Side-chain swaps in a minibinder against a HicB-like antitoxin protein

The target was a HicB-like antitoxin domain-containing protein from Desulfovibrionaceae: MHYPIIIIADKARGGATIVAPDLPGLVTEGDSMEEALHNLQEAVELYLEDADHAPAPSSLDAIMNHEDVTVHGGVVAFADLDLSFLDRRPQKVTVSLPTGLLKHVDAAARKKGMTRSGFLAWSADLAMRQRRLY

The starting design was a 94-residue helical minibinder: SKARRRRLRRIFIKLGKEAAKEIEDIADEKDRFSKEEVEEKIQDAAERYAKAFAEELEENGDDDDEDEDERDELMPDFIADIFDKALAKVEASQ

Predicted starting complex, target first:
């Protein structure tokens, strides 16, 4: 889903700050434009982790008048945000795992007080956030 | 460490979301309060969020560094800036 964002470059240091006006109070930064944009997706996921819905994207006209654009020299861009994490409906799937690995998975899940499915989902989320598998 | 930086970003995002909501609530009731009352409410909120963030920094700084290393990621300056902008908007709208 495309959301308008405001990018404020730090020309002295080469970094950037990103403001997402449709998510009030959300500000991300990075030591580069690429890092700031990468951090934005994680920030949105954290911002909306307890939400049932995402807000509707604002119009370009609404964002062009934002103080971060008109006063602070921010540039309007659009970010393609992945909101699929808001779909929390469980889906049954069948997977084949090595028997030894599955035994360790079940033991680890039991130790954490989780189901097999809960542990696998938690582990997958952790791995994807830690390294960005893309 | 990356784990500590990720935890601080989570705290930062949560506090920013709450601060923005509180500013919006105060702005929605500005006609019910005097200008001075609204400014005081914004100042009190800014202090509360700055204190909350400072407490999280102290607790999370014990693992691998001193408090000075945390000053480069100071949430209080960001929170203060948000509330200073909100206060200026209230002043201009009166």
């Amino acid at each position: 889903m495309h959301y308008p964002i405001i990018i404020i470059a730090d020309k002295a240091r080469g970094g950037a700050t990103i403001v997402a006006p449709d998510l009030p109070g959300l500000v991300t930064e990075g030591d580069s434009m690429e890092e700031a944009l990468h951090n934005l997706q994680e920030a949105v996921e954290l911002y909306l982790e307890d939400a049932d819905h995402a807000p509707a994207p604002s119009s370009l006209d609404a964002i062009m008048n934002h103080e971060d654009v008109t006063v602070h020299g921010g540039v309007v861009a659009f970010a393609d945000l992945d909101l699929s994490f808001l779909d929390r409906r469980p889906q049954k799937v069948t997977v084949s795992l090595p028997t030894g690995l599955l035994k360790h998975v079940d033991a680890a899940a039991r130790k954490k007080g989780m189901t097999r499915s809960g542990f696998l989902a938690w582990s997958a989320d952790l791995a994807m956030r830690q390294r960005r598998l893309y | 460490s990356k784990a500590r930086r990720r935890r601080l970003r989570r705290i930062f995002i949560k506090l920013g979301k709450e601060a923005a909501k509180e500013i919006e609530d105060i702005a929605d009731e500005k006609d019910r309060f005097s200008k001075e009352e609204v400014e005081e409410k914004i100042q009190d909120a800014a202090e509360r969020y700055a204190k909350a963030f400072a407490e999280e920094l102290e607790e999370n700084g014990d693992d691998d560094d001193e408090d000075e290393d945390e000053r480069d990621e100071l949430m209080p300056d960001f929170i203060a800036d948000i509330f200073d902008k909100a206060l200026a908007k209230v002043e201009a709208s009166q």

The site on the target included strands bearing Ile8, Thr17 and Val27, a loop at Pro24 and Gly25, and a helical surface at Ala43, Leu46 and Tyr47. Among its acidic residues were Asp10, Glu29, Asp31, Glu42 and Glu67. All structures and outcomes were computed, and none was tested by experiment. The starting design, which had no reliable modelled pose, served as the initial lead.

With binder lysine 17 changed to isoleucine in the first helix and phenylalanine 78 to leucine in the third, predicted affinity fell. Neither design could be placed reliably on the target, so contacts offered no explanation.

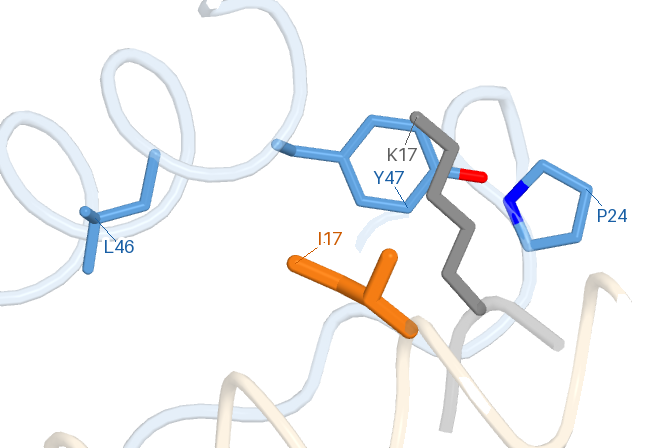
Lysine 17 to isoleucine near target Pro24, Leu46 and Tyr47, with the old side chain gray, the new one orange and target residues blue. These views use one predicted model apiece and draw its polar contacts as dashes; the text goes by what most predictions agree on, which may be fewer bonds.

The expected effect of swapping phenylalanine 12 to asparagine and lysine 17 to tyrosine, both in the first helix, was detrimental. The pose remained undefined.

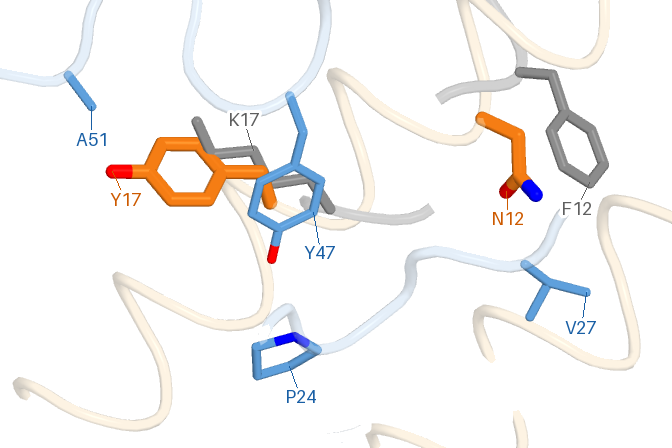
Lysine 17 to tyrosine and phenylalanine 12 to asparagine, with target Pro24, Val27, Tyr47 and Ala51.

Changing arginine 10 to glutamate and lysine 17 to arginine left the current lead the better predicted binder. Reversing a positive charge might be unfavorable near an acidic site, but there was no dependable pose to support this.

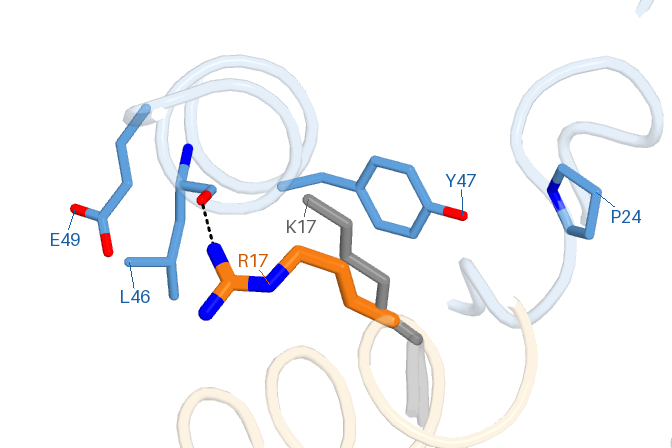
Lysine 17 to arginine, with target Pro24, Leu46, Tyr47 and Glu49.

With glycine 16 changed to threonine and lysine 89 to proline, modelled affinity dropped. Proline could have disturbed the third helix, although the binder's placement stayed uncertain and neither swap was tested alone.

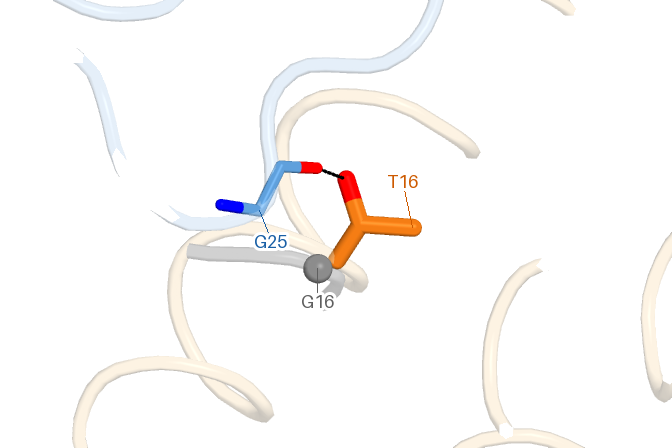
Glycine 16 to threonine, with target Gly25.

The computed effect of lysine 17 to serine and alanine 20 to glutamate was unfavorable. These positions lay about a turn apart on the first helix, and no trustworthy contacts emerged for either.

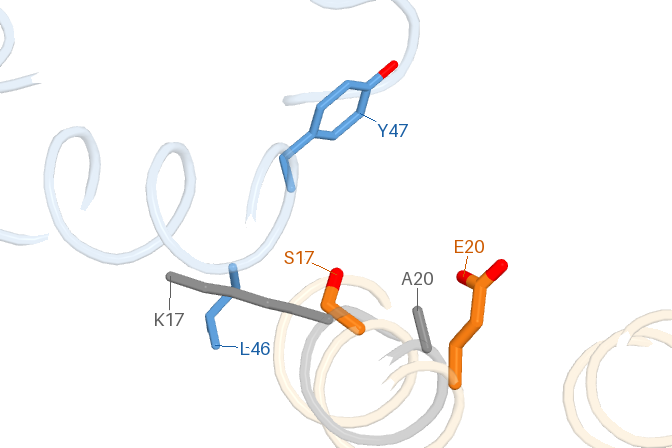
Lysine 17 to serine and alanine 20 to glutamate near target Leu46 and Tyr47, with the old binder overlaid on the new pose.

A variant carrying arginine 32 to asparagine, glutamate 37 to glutamine and glutamate 70 to alanine roughly matched the current lead in predicted binding. Removing a charge from each helix left the pose unresolved, and the swaps were not kept.

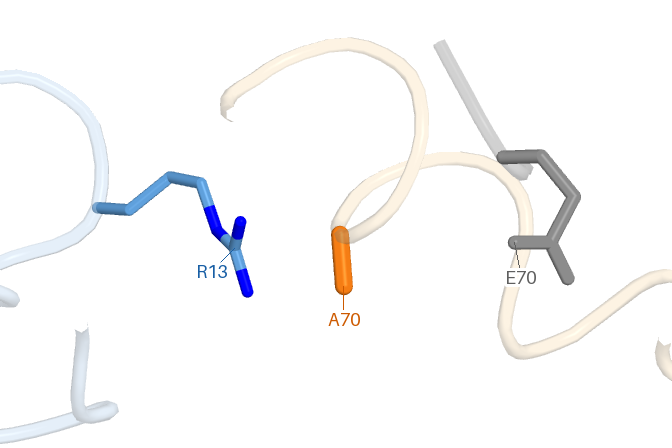
Glutamate 70 to alanine near target Arg13, with the old binder overlaid on the new pose.

With glycine 16 changed to threonine and phenylalanine 78 to tyrosine, predicted affinity declined. Both swaps added a hydroxyl group, but no partners could be assigned. The starting design remained the current lead.

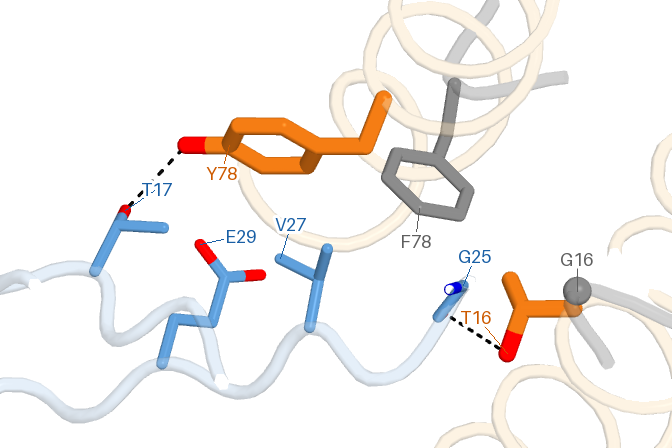
Phenylalanine 78 to tyrosine and glycine 16 to threonine, with target Thr17, Gly25, Val27 and Glu29.

The expected effect of isoleucine 13 to valine, tyrosine 49 to isoleucine and aspartate 67 to glycine was beneficial. The binder now adopted a defined pose, with Val13 of its first helix nestled against target Leu26, Ala43, Leu46 and Tyr47, a hydrophobic patch suited to a compact nonpolar side chain. Binder Ile49 and Gly67 made no persistent target contact, but they might have influenced the fold, so the gain could not be assigned to Val13 alone. All three swaps were carried forward.

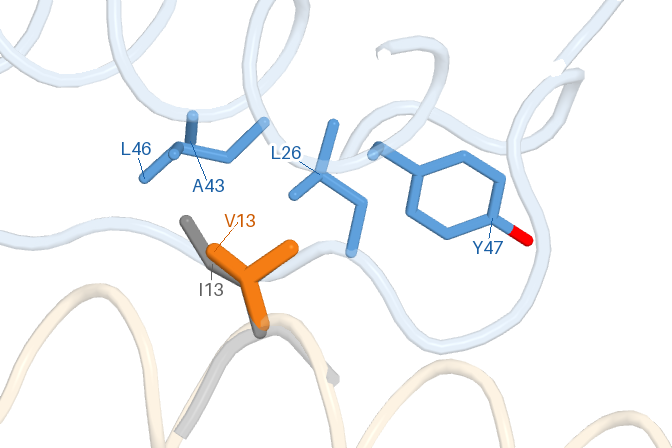
Isoleucine 13 to valine, with target Leu26, Ala43, Leu46 and Tyr47.

Swapping arginine 9 to serine and lysine 17 to leucine left the current lead by far the better predicted binder. Binder Arg9 had lain against target Asn39 and Glu42, hydrogen bonding to the former and forming a salt bridge with the latter. Binder Lys17 had rested on target Tyr47 and hydrogen bonded to its backbone. The variant had no reliable pose, plausibly because serine lacked the reach and charge of arginine, and the leucine side chain could not donate a hydrogen bond.

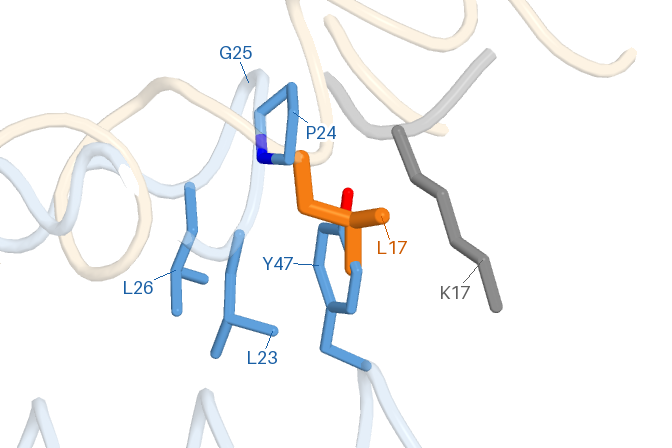
Lysine 17 to leucine near target Pro24, Gly25, Leu26 and Tyr47, with the variant overlaid on the earlier pose.

With isoleucine 82 changed to methionine in the third helix, modelled affinity rose. Ile82 had only grazed target Gly25, whereas Met82 settled against it. The longer, unbranched side chain probably reached the backbone surface left exposed at this glycine more easily. The swap was retained.

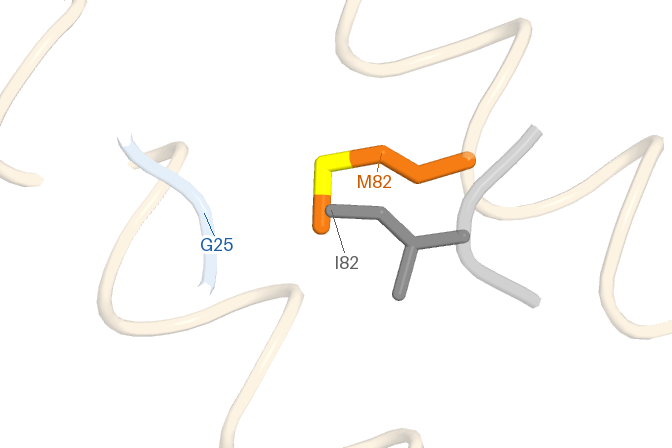
Isoleucine 82 to methionine, with target Gly25.

The computed effect of phenylalanine 78 to leucine and lysine 85 to arginine was favorable. Binder Phe78 had contacted target Val27, while Leu78 also reached Ile8 and His72, suggesting a better fit for the smaller aliphatic group. Binder Lys85 had paired with target Asp68, whereas Arg85 lay against Glu67 and formed a salt bridge there. Elsewhere, binder Arg9 switched its salt bridge from target Glu42 to Glu29, and binder Arg6 took up Glu42. Both swaps entered the current lead, their separate contributions unknown.

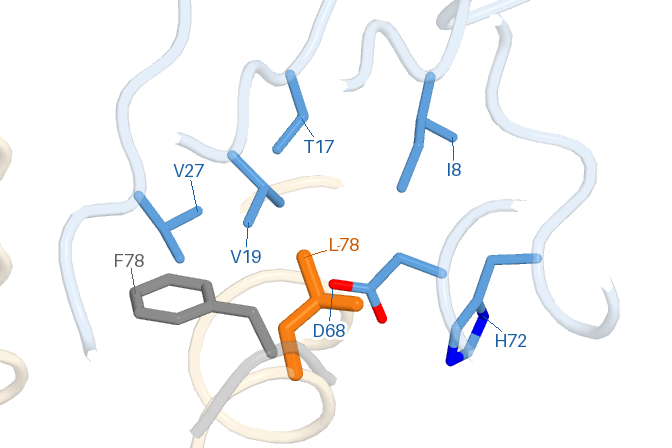
Phenylalanine 78 to leucine near target Ile8, Val27 and His72, with the old binder overlaid on the new pose.

After arginine 6 to methionine and arginine 71 to tyrosine, the current lead remained much the stronger predicted binder. Met6 touched target Glu42 but could not replace the salt bridge. Binder Arg71, despite lying near the like-charged target Arg13, had paired with target Glu29 and Asp31, whereas Tyr71 found no lasting partner. The pose shifted, and binder Arg5 and Arg9 also lost their salt bridges to target Glu29. New pairings of binder Arg10 with target Glu49 and binder Arg85 with target Asp68 apparently did not compensate.

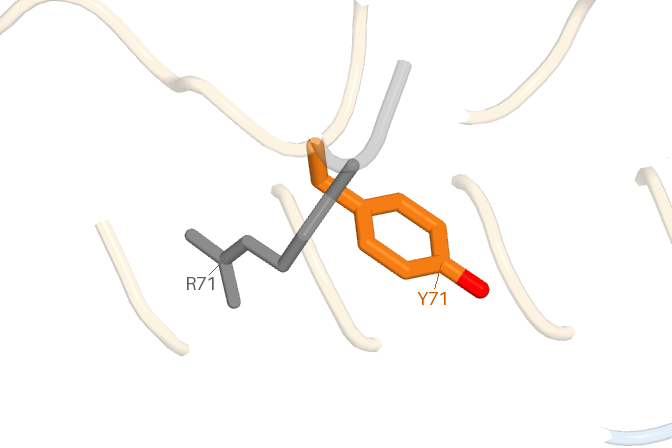
Arginine 71 to tyrosine, with the old binder overlaid on the new pose and no target residue close enough to draw.

With lysine 17 changed to isoleucine, this time alone, predicted affinity fell sharply. The binder lost its defined pose, in which Lys17 had lain along target Tyr47 and bonded to its backbone. Nonpolar bulk therefore seemed an inadequate substitute for a long chain ending in an amino group. The swap was discarded.

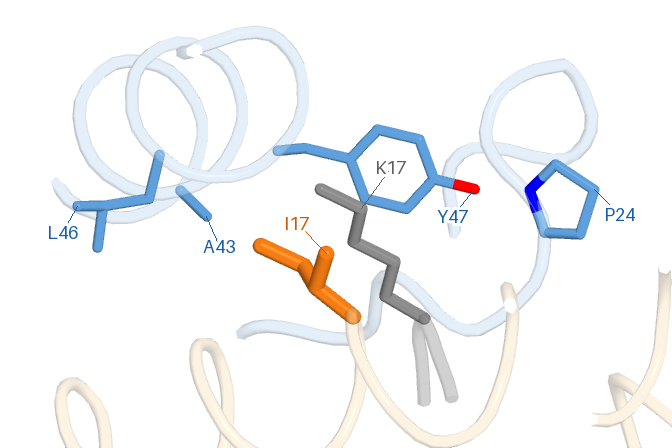
Lysine 17 to isoleucine, with target Pro24, Ala43, Leu46 and Tyr47.

The expected effect of lysine 30 to arginine and aspartate 72 to phenylalanine was beneficial. Position 30 had no consistent target contact before or after. Asp72 had none either, but Phe72 leaned on target Glu29. Binder Arg5 also gained a salt bridge with target Asp31, as did binder Arg71 with target Asp10. Trading a negative charge for a ring beside this acidic patch may have eased repulsion and added packing, although that swap was not isolated. Both swaps were kept.

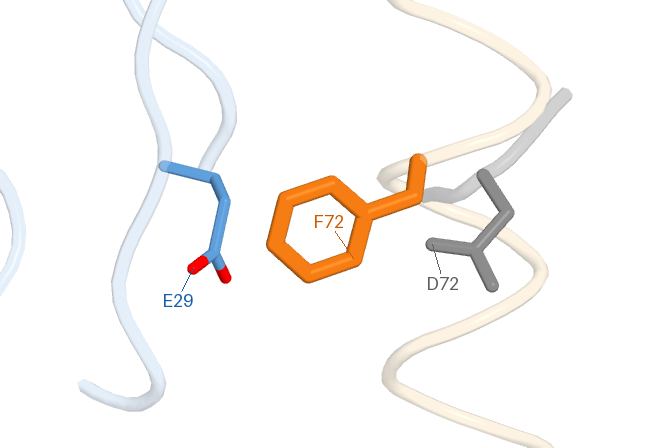
Aspartate 72 to phenylalanine, with target Glu29.

A variant with alanine 3 to glutamate in the first helix and serine 34 to threonine in a loop about equalled the current lead in predicted binding. Neither position engaged the target steadily. Target Arg13 gained a salt bridge with binder Asp69 but lost its hydrogen bond to the backbone of binder Gly67. The current lead was unchanged.

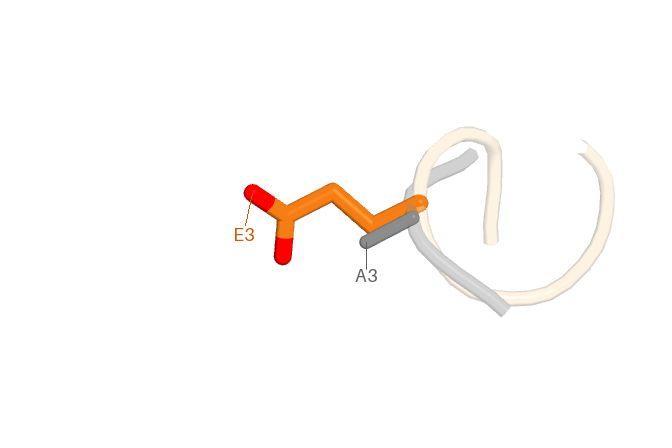
Alanine 3 to glutamate, with no target residue close enough to draw.

With glutamate 58 changed to aspartate, glutamate 59 to lysine and lysine 89 to arginine, modelled affinity stayed about where it was. These positions in the second and third helices had no regular target partners in either design. The hydrogen bond between binder Gly67 and target Arg13 again disappeared, and the swaps were not adopted.

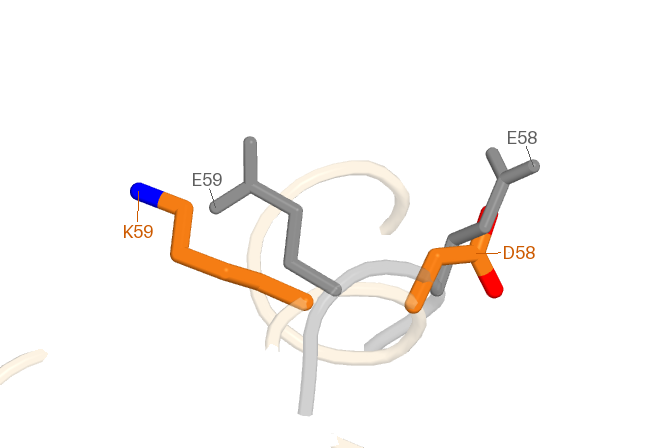
Glutamate 58 to aspartate and glutamate 59 to lysine, with no target residue close enough to draw.

The best design overall carried Val13, Arg30, Ile49, Gly67, Phe72, Leu78, Met82 and Arg85. It had a confidently modelled interface and was predicted to bind far better than the starting design. Its sequence was: SKARRRRLRRIFVKLGKEAAKEIEDIADERDRFSKEEVEEKIQDAAERIAKAFAEELEENGDDDDEGEDERFELMPDLIADMFDRALAKVEASQ

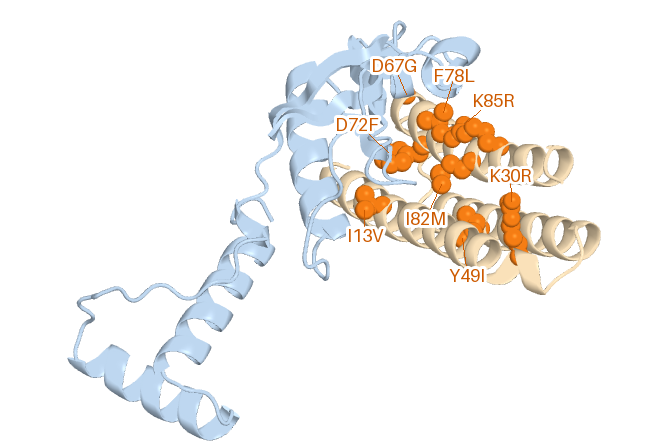
The whole final complex, with the target pale blue, the binder pale orange and side chains that differ from the start as orange spheres.

The predictions favored a binder whose first and third helices laid fitted nonpolar side chains on the target. The first helix placed a compact valine at position 13 against target Ala43, Leu46 and Tyr47, and a lysine at 17 within reach of the Tyr47 backbone. The third covered the strands around target Val27 with binder Leu74, Met75, Leu78 and Ile79, and met the target's Pro24 and Gly25 with a flexible methionine at 82. Only the preferences at 17 and 82 were supported by single swaps.

Around this core, the predictions favored arginines at binder positions 5, 6, 9, 71 and 85 facing the target's carboxylates, and phenylalanine over aspartate at 72. Variants confined to positions away from the interface offered no predicted gain. The changes to avoid were replacing binder Lys17, since every variant that did so fared worse, and removing the charges of binder Arg6 and Arg71 together.